The target is human BTB/POZ domain-containing protein 19 (BTBD19): MEPLGLVVHGKAEPFSAALRSLVNNPRYSDVCFVVGQERQEVFAHRCLLACRCNFFQRLLGTEPGPGVPSPVVLSTVPTEAFLAVLEFLYTNSVKLYRHSVLEVLTAAVEYGLEELRELCLQFVVKVLDVDLVCEALQVAVTFGLGQLQERCVAFIEAHSQEALRTRGFLELSAAALLPLLRSDKLCVDEAELVRAARSWARVGAAVLERPVAEVAAPVVKELRLALLAPAELSALEEQNRQEPLIPVEQIVEAWKCHALRRGDEARGAPCRRRRGTLPREHHRFLDLSFK

The binder we start from is this nanobody: EVQLVESGGGLVQAGGSLRLFCAASGFTVSDNYMAWLRQAPGKRREWVALIYSGGSTDYADSVKDRFTISRDNAKNTVSLQMNSLKPEDTAIYFCAKRGYYGSRFYGTYDHWGQGTQVTVSS

Computed backbone of the complex, before any changes:
Amino acid sequence: MEPLGLVVHGKAEPFSAALRSLVNNPRYSDVCFVVGQERQEVFAHRCLLACRCNFFQRLLGTEPGPGVPSPVVLSTVPTEAFLAVLEFLYTNSVKLYRHSVLEVLTAAVEYGLEELRELCLQFVVKVLDVDLVCEALQVAVTFGLGQLQERCVAFIEAHSQEALRTRGFLELSAAALLPLLRSDKLCVDEAELVRAARSWARVGAAVLERPVAEVAAPVVKELRLALLAPAELSALEEQNRQEPLIPVEQIVEAWKCHALRRGDEARGAPCRRRRGTLPREHHRFLDLSFK
Amino acid sequence: EVQLVESGGGLVQAGGSLRLFCAASGFTVSDNYMAWLRQAPGKRREWVALIYSGGSTDYADSVKDRFTISRDNAKNTVSLQMNSLKPEDTAIYFCAKRGYYGSRFYGTYDHWGQGTQVTVSS
């Protein structure tokens, strides 16, 4: 004969509110984090972190010594994103904002918080716009988030002119830029795309303290120089002499396409137009080899 | 050299309005993400508003529908229109520029102004 029991439930909101009050609260705290580049102190509670997150279980598995606890340094996460993670761990809920969601997503991936990651992904897709899309693409490429990557590429293909002018575009890694430069669906002319690539490489060169040509080397073969008119190629040669971006051999192959009146895909100078390619007279011999 | 100079702070009665200005030099405001942050006495610096390089804006919940961030690209300035001010808006307000390659720190600012005091009396 088994005893009868009844599961009863208290109100969820007062319970959640009580736990929310402990986020970054030194009362009863037993760990202090030093977070981000601003090195802000954040107080937390080991039991809540360890039971909710395997990353923190392993990070905090070392017994604290007697006396004054040593702070745990987390230099790669901004304070706002870390506090959002804590709120989610404490209360199973968090409000997401467009300005910080990519950092919360990054933290969720790095801390192995699969549910928070999926919630952040849904939010990013919902608020995706021209100002966010390139940064979202970079995060997607960095962490292999294939669905987000596909959504970002499609968005940029539909809004190419605007997206290429954003600061987020200038901050893309070469790995994130390559899927864009390989796309036939970009609604931007090749002359403008060459200018965008130079702007991108200049920012990378200044930040990484490397020559522009070195920064550009992984991506420049994806520029379709055969689509440029002779006057545009001449202007590019002059710009390249002053600030090298593109290997001279690639420019020479584009001139060969003009001189021989044909394309040559085997030399990495693709002749295939993009959706935004503006017409030029010589395009007729690149497209019309069967007529 | 990058410089940010805030102005327009002062004492105002609750329910009043104030407009803050940030004059930028050494960079182009429209090529960057620009923000206003504030620090009340005894509290950490908190984000208030952001204007993206493409012109879209975001606001903290505490100021949404009361504050408006904008920029004047011809004058290379950023401003914050603050309406329906409350005593809890009392703080030093900072103008800030977001740095490049903050991929691990997308909310990280690399340059700040000196701040301007806003005091809202009840």

Every structure and binding outcome here is a computational prediction, and none comes from an experiment.

Our first mutant combines G102W and S103P in the binder's CDR3 loop. Gly102 has no lasting contact with the target, and Ser103 only grazes target Glu103. The modelled interface is about as good as before, so the starting sequence remains our working design. The new tryptophan lies against target Gln138, Thr142 and Ser173, while the proline finds no partner. The binder also shifts, and its Arg98 trades a salt bridge to target Glu135 for one to Glu103. Perhaps the rearrangement offsets whatever the added packing offers.

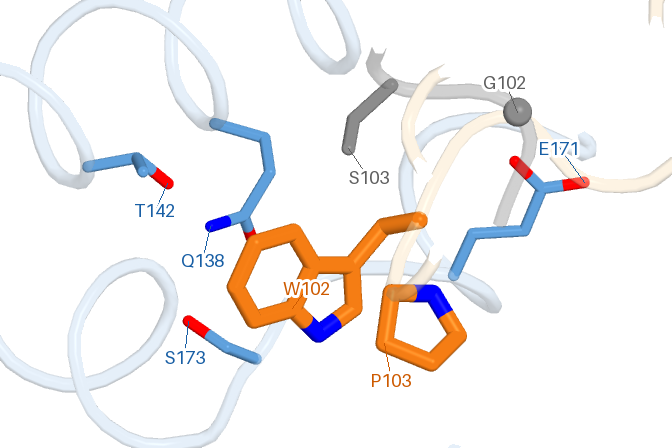
G102W and S103P near target Gln138, Thr142 and Ser173, with the old binder overlaid on the new pose, old side chains in gray, new ones in orange and target residues in blue. These views use one predicted model apiece and draw its polar contacts as dashes; the description keeps to bonds found in a majority of the models.

Next comes S53R in CDR2, where the serine hydrogen-bonds to the backbone of target Arg167. The predicted loss is large, and we keep the serine. The mutant cannot be placed reliably on the target, so we have no new contacts to inspect. A plausible reading is that a long, positive side chain fits poorly where a small one reaches the target's backbone, especially beside another arginine.

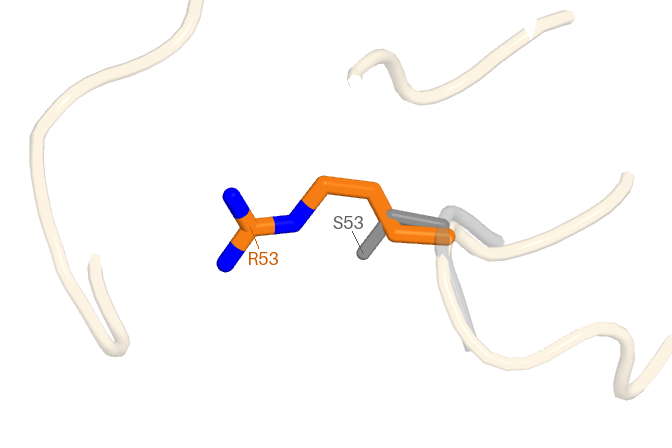
S53R, with the old binder overlaid on the new pose and no target residue near enough to draw.

Y100F removes just a hydroxyl from a CDR3 ring that rests against target Arg167, Glu171, Val203 and Val207. There is no real predicted gain or loss, and Tyr100 stays. Although the binder moves, phenylalanine keeps the same neighbours, which suggests that the ring does the packing here and the hydroxyl adds little.

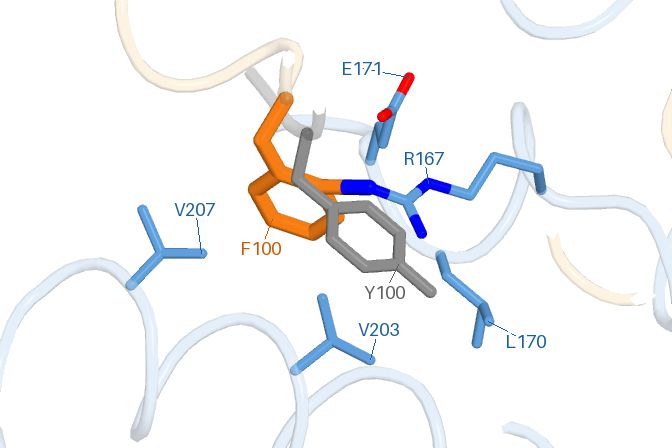
Y100F among target Arg167, Glu171, Val203 and Val207.

Now consider Y101D with G107R, both in CDR3. Tyr101 lies against target Glu171, Val203 and Val207, and its backbone hydrogen-bonds to that glutamate. Gly107 just brushes target Glu103. The modelled interface improves greatly, and this mutant becomes the working design. In a shifted pose, the new Arg107 forms a salt bridge with target Glu171, while the binder's Asp101 hardly reaches target Val207. Binder Arg98 also picks up a salt bridge to target Glu103. Another arginine probably suits this acidic surface, but the mutations arrive together, so neither can claim the gain alone.

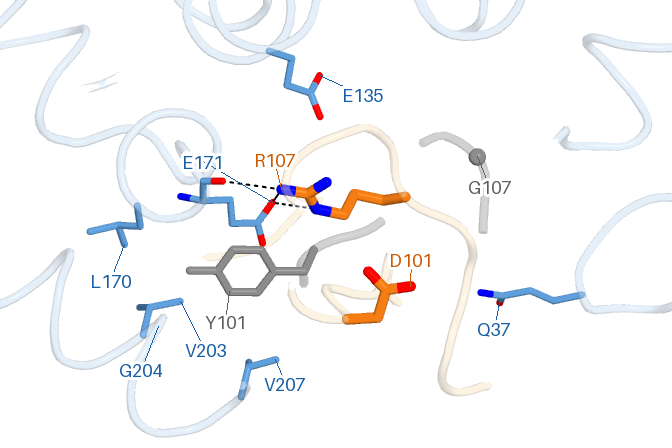
Y101D and G107R with target Glu135, Glu171, Val203 and Val207.

On that background we try S53Q and G55K in CDR2, with R98N in CDR3. Ser53 still bonds to the backbone of target Arg167, Gly55 skims target Asp131, and binder Arg98 pairs with target Glu103 and Glu135. The modelled interface deteriorates sharply, and none of these mutations is kept. No dependable binding arrangement emerges. Removing the salt bridges could be responsible, as could lengthening residue 53 again or replacing a flexible glycine.

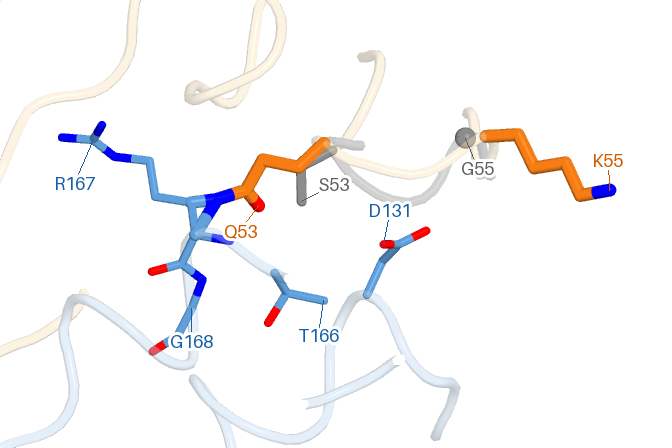
S53Q and G55K near target Asp131, Thr166, Arg167 and Gly168.

The next mutant rewrites a stretch of CDR3 with G102F, S103W, R104S and F105G. In the working design, Gly102 lightly touches target Val207 and Leu208, Ser103 and Arg104 have no stable partners, and Phe105 sits against target Thr106. We get a slight predicted gain and carry all four forward. Phe102 now meets target Glu171 and Val207, and Ser104 meets target Thr76, while Trp103 and Gly105 make no persistent contact. Binder Asp101 adds a hydrogen bond to target Gln37. These additions may just outweigh the loss of the ring at 105.

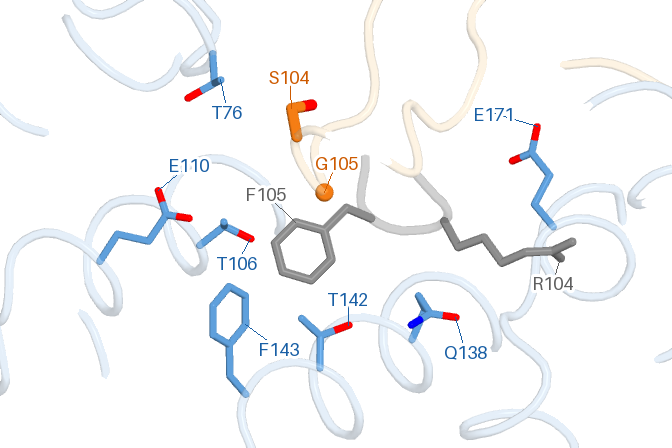
F105G and R104S with target Thr76, Thr106 and Glu110.

We return to CDR2 with S53T, accompanied by W103P in CDR3. Ser53 leans on target Arg167 and bonds to its backbone, whereas Trp103 has no regular partner. The modelled interface holds level, so the working design stands. Threonine preserves the backbone bond and touches target Thr166, and proline remains unengaged. Elsewhere, hydrogen bonds are both made and broken. Position 53 seems to tolerate a small side chain that keeps the hydroxyl.

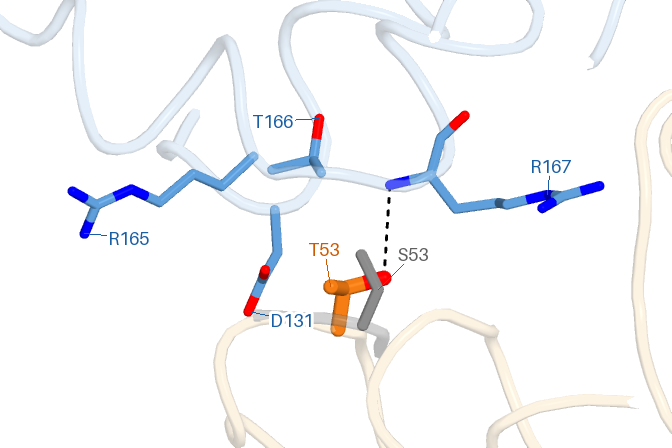
S53T beside target Asp131, Thr166 and Arg167.

What about R98Y, F102W and W103P together? Binder Arg98 currently hydrogen-bonds to the backbone of target His99, Phe102 rests on target Glu171 and Val207, and Trp103 is free of steady contacts. This is a predicted loss, and we set it aside. Tyr98 keeps the bond to target His99, Trp102 extends the packing to target Val203, and Pro103 adds no contact. In CDR2, however, Ser53 lets go of target Arg167, and Thr57 loses its backbone bond to the target's own Arg98. Those losses may matter, as may removing a positive charge near the target's glutamates.

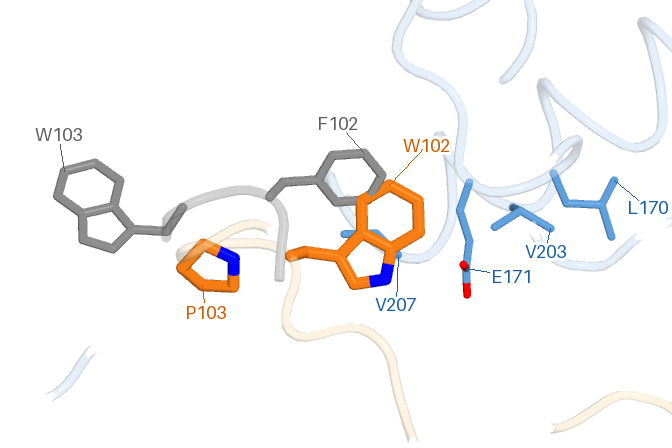
F102W and W103P with target Glu171, Val203 and Val207.

W103P appears again, now with T108K further along CDR3. The tryptophan has no settled contact, and Thr108 lies against target Gln37. The modelled interface improves slightly, and both mutations join the working design. Lys108 reaches target Thr76 without forming a salt bridge, and Pro103 still has no partner. Binder Asn32 regains a hydrogen bond to target Arg167, and Phe102 moves from target Glu171 to Ser173. A subtle change in loop shape might explain the gain, though we cannot assign it to either mutation.

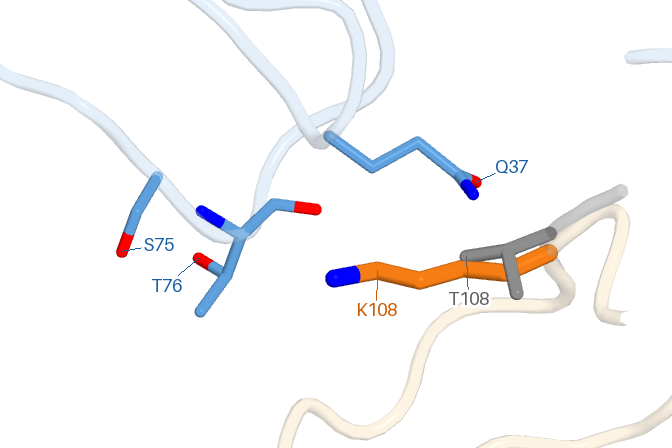
T108K near target Gln37, Ser75 and Thr76.

Now we combine D31Y in CDR1 with F102W and the reversal K108T. Asp31 makes only glancing contact with target Arg167, Phe102 sits on target Ser173, and Lys108 on target Thr76. A slight predicted loss follows, and the mutant is dropped. Tyr31 is no more engaged than the aspartate, Trp102 lies against target Glu171 and Val207, and Thr108 returns to target Gln37. Binder Asn32 loses its hold on target Arg167, which may contribute to the decline.

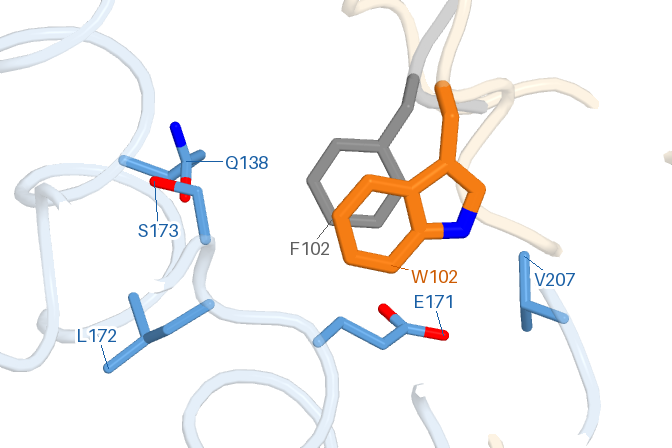
F102W with target Glu171, Ser173 and Val207.

The next mutant changes each CDR, with N32D, L50F and F102W. Asn32 hydrogen-bonds to target Arg167, Leu50 rests against target His99, and Phe102 against target Ser173. The modelled interface deteriorates, so we keep the working design. Asp32 scarcely reaches target Arg167, Phe50 stays on target His99, and Trp102 meets target Glu171 and Val207. Binder Arg98 loses its bond to the backbone of target His99, while binder Tyr52 gains one. The larger ring at 50 might be disturbing this patch, but this mutant alone cannot tell us.

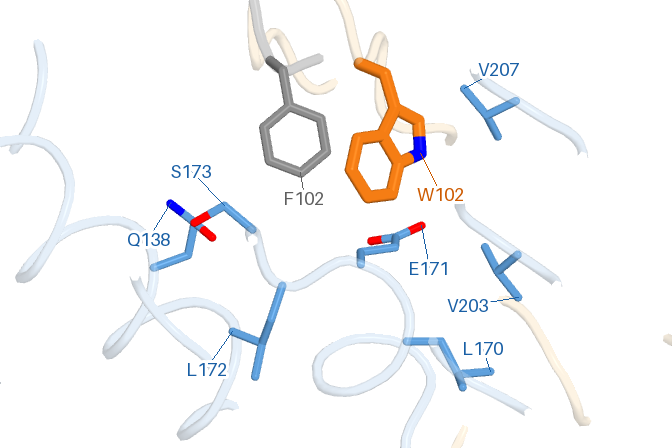
F102W among target Glu171, Val203 and Val207.

Take N32D and F102W with Leu50 left alone, again replacing the partners of target Arg167 and Ser173. This time the prediction is essentially unchanged from the working design, which we retain. Asp32 forms a salt bridge with target Arg167, and Trp102 spreads over target Gln138, Glu171, Leu172 and Ser173. The salt bridge may simply be worth about as much as the hydrogen bond it replaces. Since only L50F separates this mutant from the previous one, the comparison points to Phe50 as the liability there.

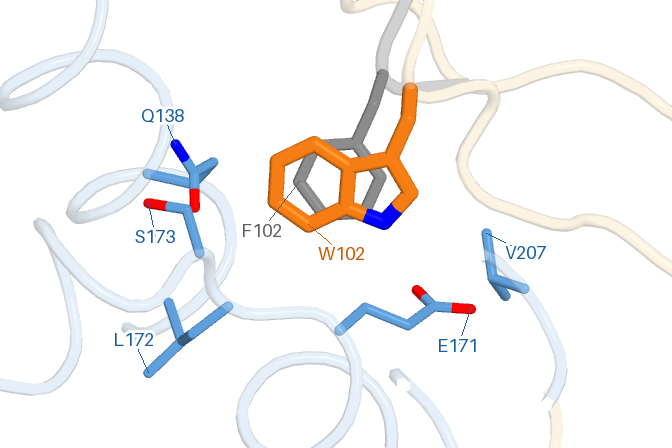
F102W beside target Gln138, Glu171, Leu172 and Ser173.

Here is G54S in CDR2, together with F102W and K108T. Gly54 bonds through its backbone to target Asp131, while Phe102 and Lys108 touch target Ser173 and Thr76, respectively. The modelled interface neither improves nor deteriorates appreciably, and nothing is carried forward. Ser54 keeps the backbone bond and adds a side-chain bond to the same aspartate. Trp102 contacts target Leu172 and Ser173, and Thr108 contacts target Gln37. Binder Ser56 loses its backbone bond to target Asp131, so CDR2 may merely be exchanging one interaction for another.

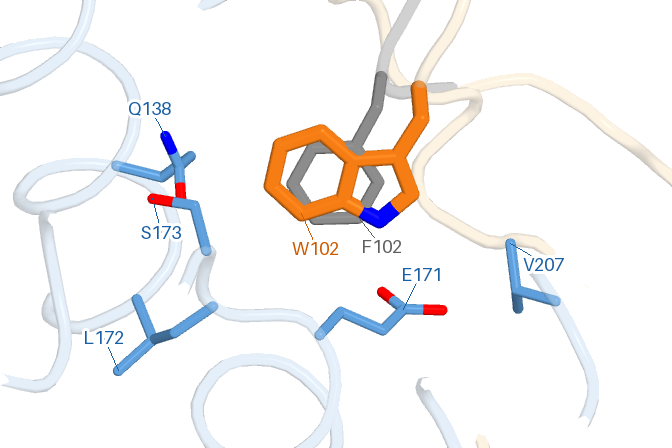
F102W near target Glu171, Leu172 and Ser173.

Now pair L50F with F102W, replacing the leucine on target His99 and the phenylalanine on target Ser173. The result is a predicted loss, and the working design stays. Phe50 still contacts target His99, and Trp102 lies along target Glu171, Leu172, Gly204 and Val207. Binder Tyr52 gains bonds to the target's backbone, but Asn32 parts from target Arg167 and framework Arg44 stops packing against target Gln40. Both mutants carrying Phe50 lose ground, consistent with extra bulk there unsettling the wider fit.

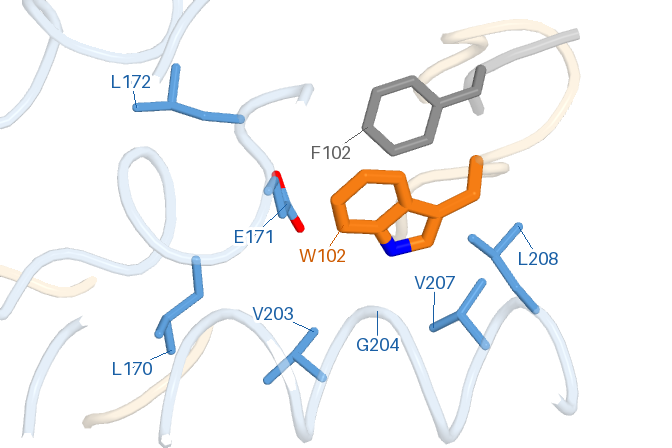
F102W with target Glu171, Leu172, Gly204 and Val207.

The best design overall therefore carries Y101D, G102F, S103P, R104S, F105G, G107R and T108K, all in CDR3. It shows a large predicted gain over the start, and its interface is modelled with confidence. Its sequence is: EVQLVESGGGLVQAGGSLRLFCAASGFTVSDNYMAWLRQAPGKRREWVALIYSGGSTDYADSVKDRFTISRDNAKNTVSLQMNSLKPEDTAIYFCAKRGYDFPSGYRKYDHWGQGTQVTVSS

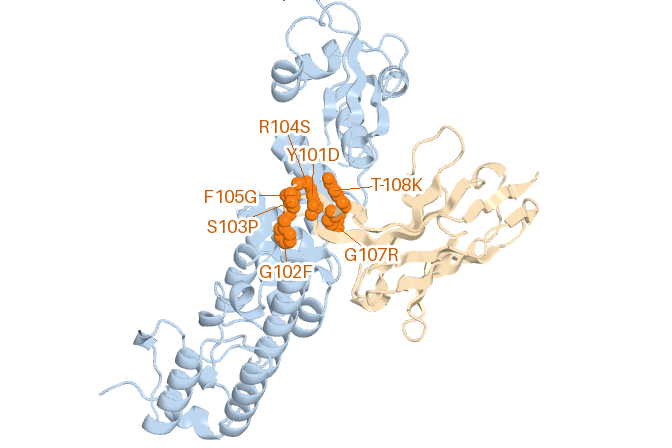
The whole final complex, with the target in pale blue, the binder in pale orange and side chains that differ from the start as orange spheres.

So what does BTBD19 want from a binder? The predictions favor positive side chains facing its acidic patch. In the final design, binder Arg107 pairs with target Glu103 and Glu135, having left Glu171, and binder Arg98 also pairs with Glu135. Aromatic rings supply the surrounding packing: Tyr100 on target Gln138 and Glu171, Phe102 on target Ser173, and Tyr106 across target Pro78, Thr106 and their neighbours.

They also favor keeping the original polar network. That means a small hydroxyl side chain at binder position 53 and a hydrogen-bond acceptor at 32, both facing target Arg167. Binder Gly54 and Ser56 hold target Asp131, while binder Asp58 and Asp61 complement target Arg98 and Lys95.

The predictions argue against arginine at binder position 53 and phenylalanine in place of Leu50. Replacing binder Arg98 also looks risky, though it is only tried alongside other mutations. And no mutant with tryptophan at 102 brings a predicted gain, so covering more of this target is not enough by itself.